A leucine in a loop just beyond a helix is the landmark of this site, on a DUF1810 domain-containing protein from Flavobacterium. The binder is a nanobody (VHH). Every structure and outcome here is computed, and none has been confirmed by experiment.

The target: MHSNIALEKYLQAQENTYLQALSEIKAGKKQSHWIWFIFPTIASRFAPTEYNIKYALQSKQEAIDYLNHPILGQRLIEVTTELFKSPTTNIQDIFPKPDIKKIKACMTLFYKIAPEIDMFQKVIIKYFLAEFDQTTMQLVDNL

The starting nanobody: DVQLVESGGGLVQPGGSLRLSCAASESIPSINHMAWYRQGPGEQRELVAVINDDGRTGYADSVKGRFTISRDNAKNMVYLLMSNLRPEDTAVYYCNRLDSGPWGQGTQVTVSS

Computed backbone of the complex, before any changes:
């Protein structure tokens, strides 16, 4: 129950924002609004607000499709790599507190579906001292 | 490249203790995060413990409360104190920088029944 149509919303949202998001991460400080579609999370992980619902990945398979997408997957890896490279070890220097929870959830999700891609775990180790988001772990198996 | 040499492994009975050491080849490296990993027979390498440059630590669930990571920056050393060892802790143990670098040979820990 997954299709390229389900992923089009991310491409559309990122069309005007991806380079801005990447630049802000390289500069070490998020300054505009892009967390939901640059670092997507699994459905039901967060409160059912408009953007949390719109940009949630609905299943494990949809997250796999996102990561395998030739544009979206590469962007996720690139932006994650730049986040890892930041000179700070304190993620609160980069993101406001609500966004920090979304980073943890996003990295946990993609590590769980693709543990061979070490950059997701590296972010968890660097900023969260190897503590994964257990709620995301449980949701991925049930959705 | 920084060379990392692991030592201190050996054969130990269940419930025993070992202290692993990791010596860095550079005299004064700027290392934000150091980690211990392990790889058991037929298994993938897994994170065991991490220590950042300000001394905060994190552990895999399987070793929490039994293992302690520490560092001595003046000596360019990282340590893993392993207590209450179990047969499932049998593995080759590696230290590495979080930000990359080649793996060393590791040090074998064998917990025999």
């Amino acid at each position: 129950m997954h299709s390229n149509i389900a992923l089009e919303k991310y491409l559309q949202a990122q069309e005007n924002t991806y380079l801005q998001a990447l630049s802000e991460i390289k500069a070490g400080k998020k300054q505009s609004h892009w967390i939901w579609f640059i670092f997507p999370t699994i459905a039901s992980r967060f409160a059912p607000t408009e953007y949390n619902i719109k940009y949630a990945l609905q299943s494990k398979q949809e997250a796999i499709d996102y990561l395998n997408h030739p544009i979206l997957g590469q962007r996720l890896i690139e932006v994650t790599t730049e986040l890892f490279k930041s000179p700070t070890t304190n993620i609160q220097d980069i993101f406001p507190k609500p966004d920090i929870k979304k980073i943890k959830a996003c990295m946990t999700l993609f590590y769980k579906i693709a543990p061979e891609i070490d950059m997701f775990q590296k972010v968890i180790i660097k900023y969260f001292l190897a503590e994964f988001d257990q709620t995301t772990m449980q949701l991925v198996d049930n959705l | 490249d920084v060379q990392l040499v692991e030592s201190g492994g050996g054969l130990v009975q269940p419930g025993g203790s070992l202290r692993l050491s990791c010596a860095a080849s550079e005299s004064i490296p700027s290392i934000n995060h150091m980690a211990w990993y392990r790889q058991g027979p037929g298994e993938q390498r897994e994170l065991v413990a991490v220590i950042n440059d300000d001394g905060r630590t994190g552990y895999a669930d399987s070793v929490k409360g039994r293992f302690t990571i520490s560092r001595d920056n003046a000596k360019n050393m990282v340590y893993l104190l392993m207590s209450n060892l179990r047969p499932e802790d049998t593995a080759v143990y590696y230290c590495n920088r979080l930000d990359s670098g080649p793996w060393g040979q590791g040090t074998q820990v064998t917990v025999s029944s």

Numbering runs sequentially along each chain, not by an antibody scheme. The leucine is the target's L129. It lies in loop regions with T89, N90 and A130, while F84, K122, I125 and K126 sit in helices.

At the start, the binder's framework L47 rests on target I125, and its V50, in CDR2, covers I125 and L129. In CDR1, H33 lies against target T89 and K126. In CDR3, L98 and D99 both meet target F84, with L98 reaching on to K122, I125 and K126. Each step makes one swap in the working design, the best so far.

## Step 1: position 56

After R to P at position 56, does the binder hold the target more or less avidly? Much less avidly, the prediction says. This CDR2 arginine only grazes target T89 and L129, yet with proline the complex cannot be placed reliably. Proline restricts the backbone and removes a long, charged side chain, and either change could unsettle the loop.

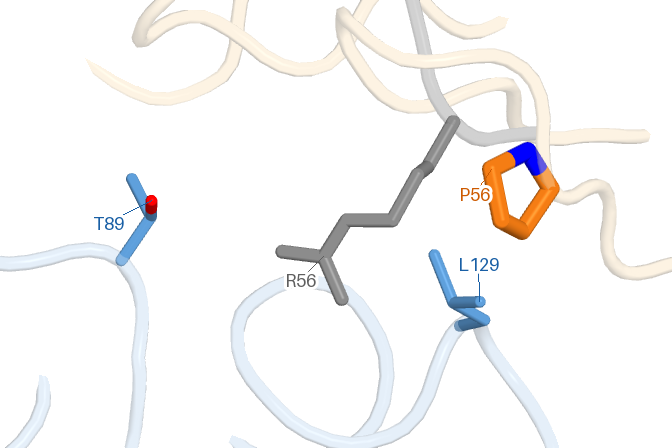
R to P at position 56 near target T89 and L129, with the old side chain gray, the new one orange and the target's residues blue. Only one of the repeated predictions is pictured each time, with dashes for its possible hydrogen bonds; a bond that most other predictions lack is treated as absent in the text.

## Step 2: position 58

Does G to Y at position 58 sacrifice binding strength? Yes, a great deal of predicted strength is lost. The CDR2 glycine just brushes target L129, and with tyrosine no dependable binding arrangement emerges. Glycine has no side chain, so a ring here may claim space that L129 needs.

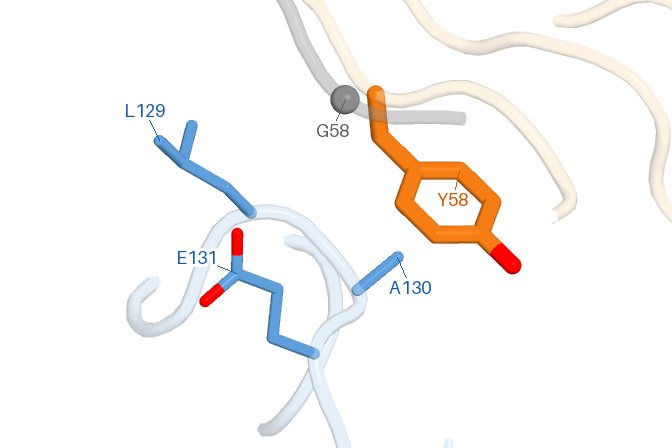
G to Y at position 58, with target L129, A130 and E131.

## Step 3: position 98

Might the variant with L to I at position 98 bind more poorly? Yes, poorer binding is expected. The CDR3 leucine lies against target F84, I125 and the lysines K122 and K126, whose long stems are also nonpolar. Isoleucine leaves the docking uncertain. It is just as greasy but branches nearer the backbone, which suggests that shape matters in this spot.

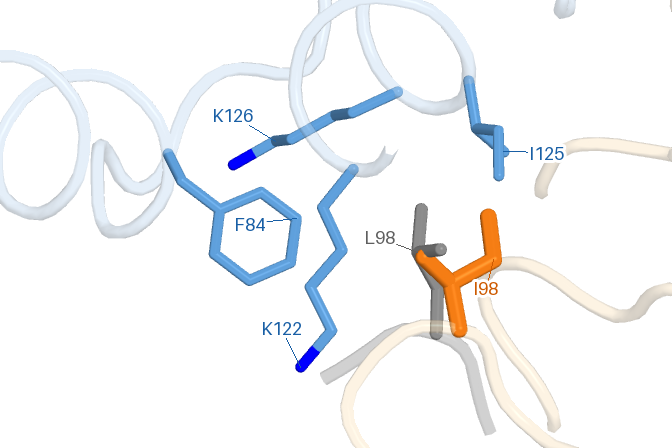
L to I at position 98, with target F84, K122, I125 and K126.

## Step 4: position 31

With I to F at position 31, is the binder stronger or weaker than the working design? Weaker, as modelled. This CDR1 isoleucine has no lasting contact with the target, and the phenylalanine variant finds no convincing fit. The contacts do not explain the loss.

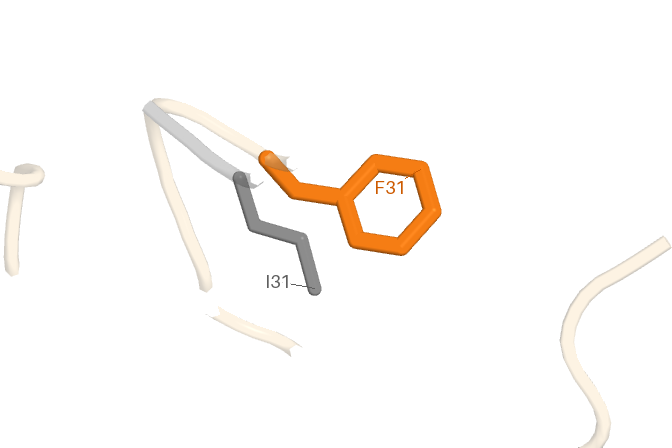
I to F at position 31, with no target residue close enough to be drawn.

## Step 5: position 50

Does V to L at position 50 improve affinity? No, predicted affinity drops sharply. The binder's valine sits against target I125 and L129, a natural match of nonpolar side chains. With leucine, the binder's placement becomes doubtful, perhaps because the longer side chain holds the two surfaces apart.

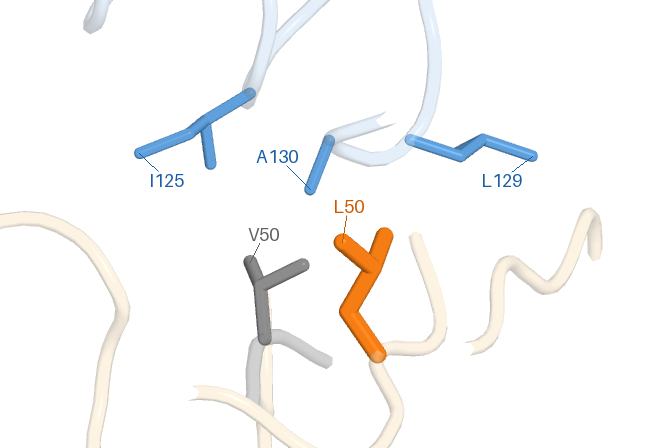
V to L at position 50, with target I125, L129 and A130.

## Step 6: position 52

Does the variant with N to T at position 52 lose affinity? Yes, the computed loss is large. The CDR2 asparagine makes only glancing contact with target L129, and threonine yields no trustworthy complex. Both are polar, but threonine branches close to the backbone and may suit the loop less well.

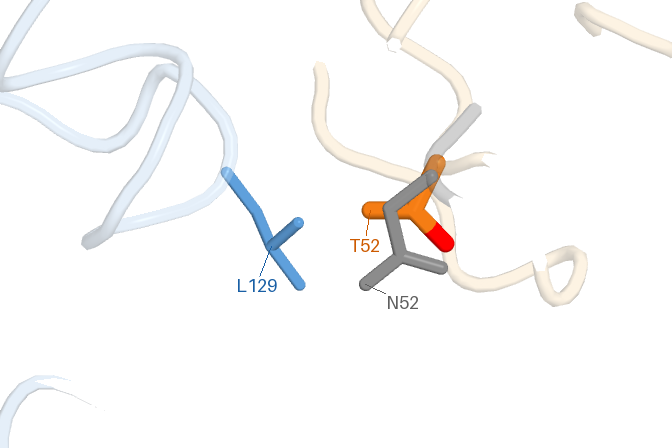
N to T at position 52, with target L129.

## Step 7: position 54

After D to Q at position 54, is binding more or less avid? More avid, by prediction. The CDR2 aspartate makes no consistent contact, whereas the longer, uncharged glutamine just reaches target N90. Elsewhere, the binder's S100 gains a hydrogen bond to target K122. So light a touch on N90 suggests that the benefit is partly indirect. Q54 joins the working design.

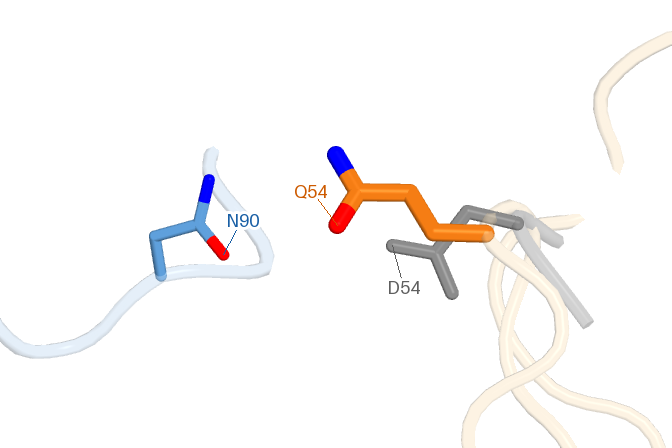
D to Q at position 54, with target N90.

## Step 8: position 33

Does H to V at position 33 give up binding strength? No, modelled strength improves greatly. The histidine presses on target T89 and K126 and hydrogen-bonds to the K126 backbone, while valine only skims those residues.

The gains appear nearby: the binder's N32 now hydrogen-bonds to the backbone of target P87, and its D53 to target T89, although the bond from S100 to K122 goes. The smaller side chain plausibly lets CDR1 and CDR2 settle against the target's loop. A residue can make good-looking contacts and still stand in its neighbors' way. V33 is carried forward alongside Q54.

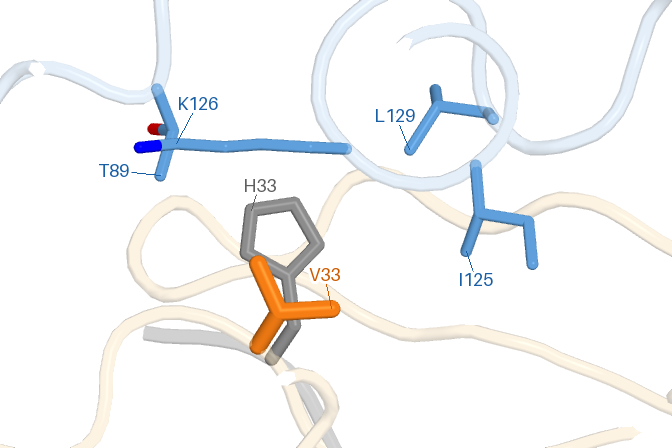
H to V at position 33, with target T89, I125, K126 and L129.

## Step 9: position 33

Should we expect poorer binding from V to Y at position 33? Yes, much poorer binding is predicted. Tyrosine leans on target K126 where valine barely reaches it, and the binder's L47 picks up target A130. But the bond from binder N32 to the P87 backbone disappears. Both histidine and tyrosine trail valine, so a ring here seems too bulky.

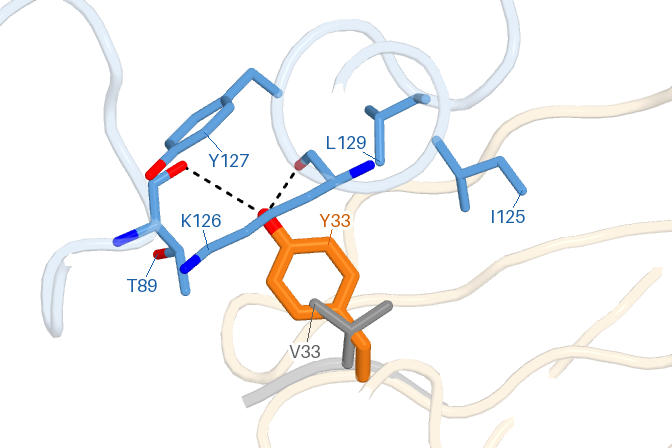
V to Y at position 33, with target T89, I125, K126, Y127 and L129.

## Step 10: position 50

Does V to I at position 50 make a stronger binder or a weaker one? A far weaker one, in the model. Isoleucine meets the same target residues as valine, I125 and L129. Yet the binder's V33 now presses on target K126, and its N32 loses the bond to P87. One extra carbon may be enough to shift how the whole nanobody sits.

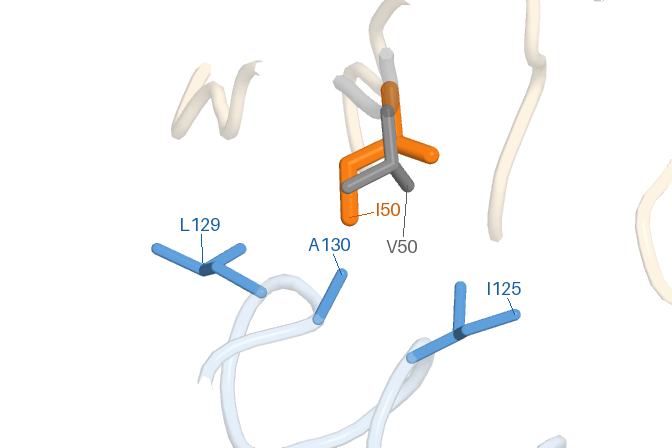
V to I at position 50, with target I125, L129 and A130.

## Step 11: position 58

Can G to A at position 58 raise affinity? No, computed affinity falls steeply. Alanine turns glycine's faint touch on target L129 into real packing, but the binder's V50 loses its hold on target I125, and V33 moves against K126. Even a methyl group appears to displace the binder, trading a central contact for a new one.

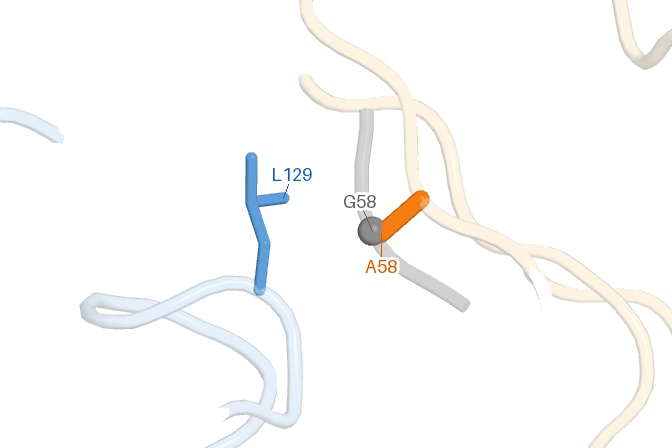
G to A at position 58, with target L129.

## Step 12: position 50

Is affinity lost with V to Y at position 50? Yes, the predicted loss is heavy. Valine's contacts with target I125 and L129 give way to a complex with no well-defined arrangement. If leucine and isoleucine are already too big, a ring with a polar tip probably has no room either.

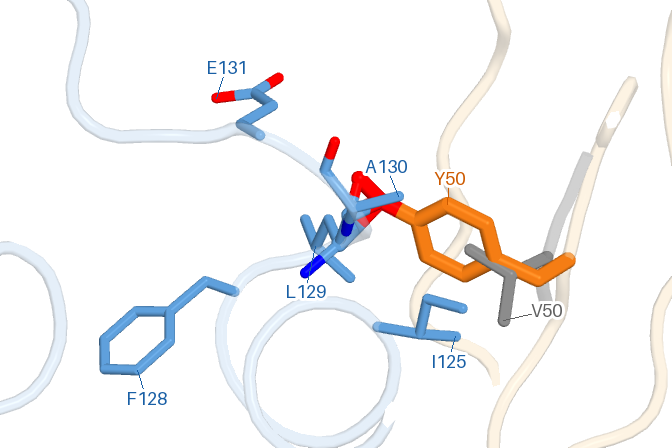
V to Y at position 50, with target I125, F128, L129, A130 and E131.

## Step 13: position 58

Following G to L at position 58, does the binder grip more or less avidly? Far less avidly, the model suggests. Glycine lies lightly beside target L129, while the leucine variant cannot be positioned with any assurance. Pairing two leucines sounds attractive, but it helps only where there is space for both.

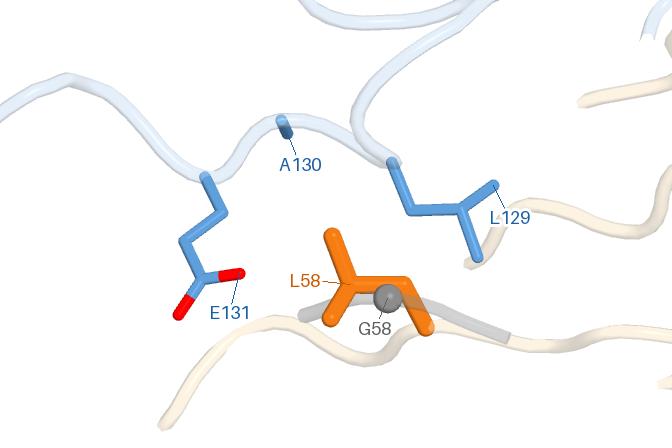
G to L at position 58, with target L129, A130 and E131.

## Step 14: position 52

Does N to D at position 52 cost binding strength? No, predicted strength is about the same. In the working design, the asparagine grazes target T89 and L129, and so does aspartate. The binder's Q54 and R56 gain hydrogen bonds to target N90, and R56 also bonds to the T89 backbone.

These bring no clear benefit, perhaps because they only replace bonds to water. Aspartate keeps asparagine's shape, which may be why it is tolerated where threonine, on the starting design, is not. N52 stays.

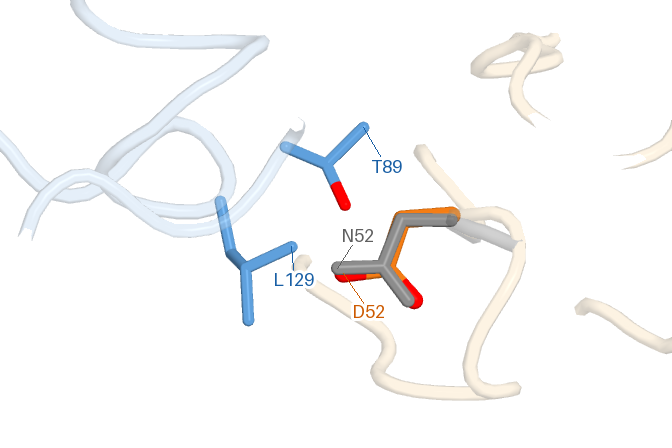
N to D at position 52, with target T89 and L129.

## Step 15: position 50

Might V to L at position 50 bind more poorly now that Q54 and V33 are present? Yes, weaker binding is expected, though the drop is smaller than before. This time leucine has a defined seat, keeping valine's contacts with target I125 and L129 and adding A130. The binder's V33 again presses on target K126, hinting that the extra reach comes with a shifted fit.

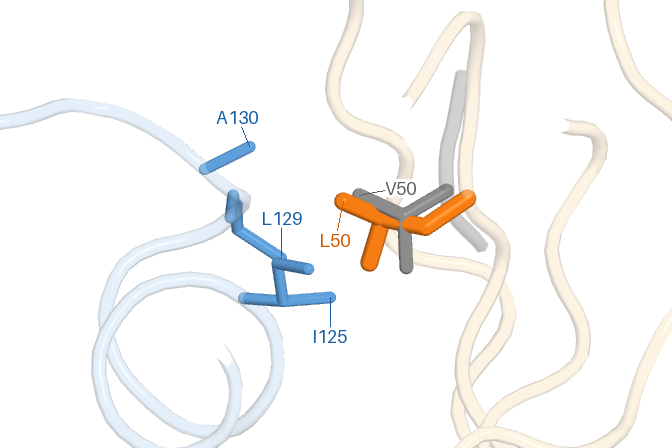
V to L at position 50, with target I125, L129 and A130.

## Step 16: position 58

Which describes the variant with G to V at position 58, stronger or weaker? Much weaker, by prediction. Glycine's light contact with target L129 is replaced by no credible docking at all. Alanine, valine, leucine and tyrosine all fare badly, which points to a lack of room or to a backbone shape that only glycine adopts easily.

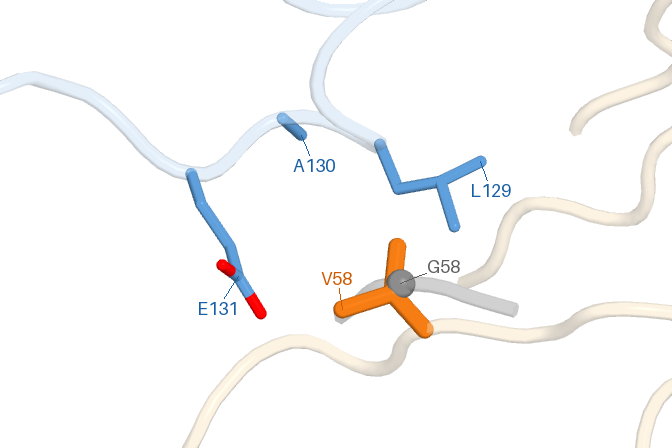
G to V at position 58, with target L129, A130 and E131.

## Step 17: position 100

Does S to G at position 100 improve affinity? Yes, predicted affinity rises. In the working design, neither this CDR3 serine nor its replacement keeps any regular contact with the target, and the binder's N32 stops packing against target T89. The contacts do not account for the gain, though glycine may let CDR3 relax beside L98 and D99. G100 is kept.

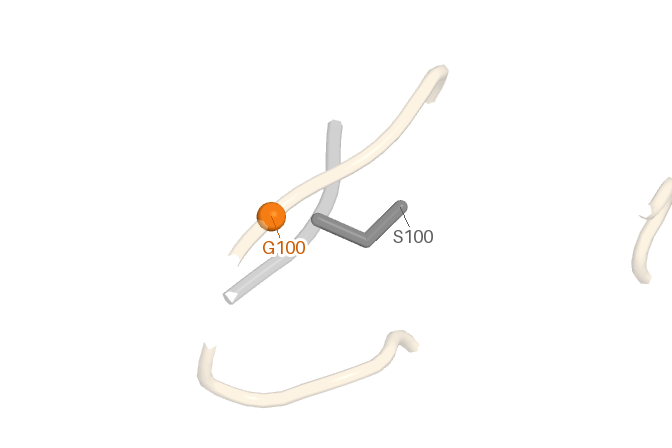
S to G at position 100, with no target residue close enough to be drawn.

## What the target asks for

The best design carries H to V at position 33, D to Q at position 54 and S to G at position 100. It is predicted to bind far better than the start, with a confidently modelled interface.

Its sequence: DVQLVESGGGLVQPGGSLRLSCAASESIPSINVMAWYRQGPGEQRELVAVINDQGRTGYADSVKGRFTISRDNAKNMVYLLMSNLRPEDTAVYYCNRLDGGPWGQGTQVTVSS

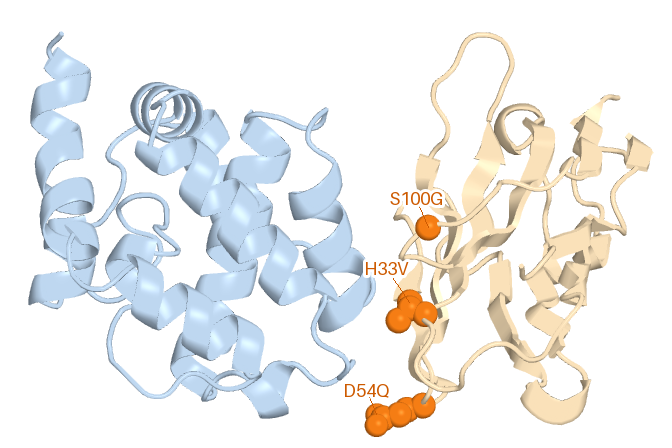
The final complex, with the target pale blue, the binder pale orange and the side chains that differ from the start as orange spheres.

The predictions favor a close-fitting nonpolar center. The binder's L47 and V50 cover target I125, and V50 and R56 flank L129. The binder's L98 spans F84, I125 and K126, with D99 also against F84. At the polar edge, the binder's D53 packs and hydrogen-bonds against target T89.

Around those contacts, the models prefer small residues in the binder: valine at 33 and 50, and glycine at 58 and 100. They favor glutamine over aspartate at 54 and accept either asparagine or aspartate at 52.

They disfavor rings at 31 and 33, anything larger than valine at 50, and every side chain tried at 58, along with threonine at 52, proline at 56 and isoleucine at 98. On this surface, leaving room for a close fit is predicted to count for more than adding contacts.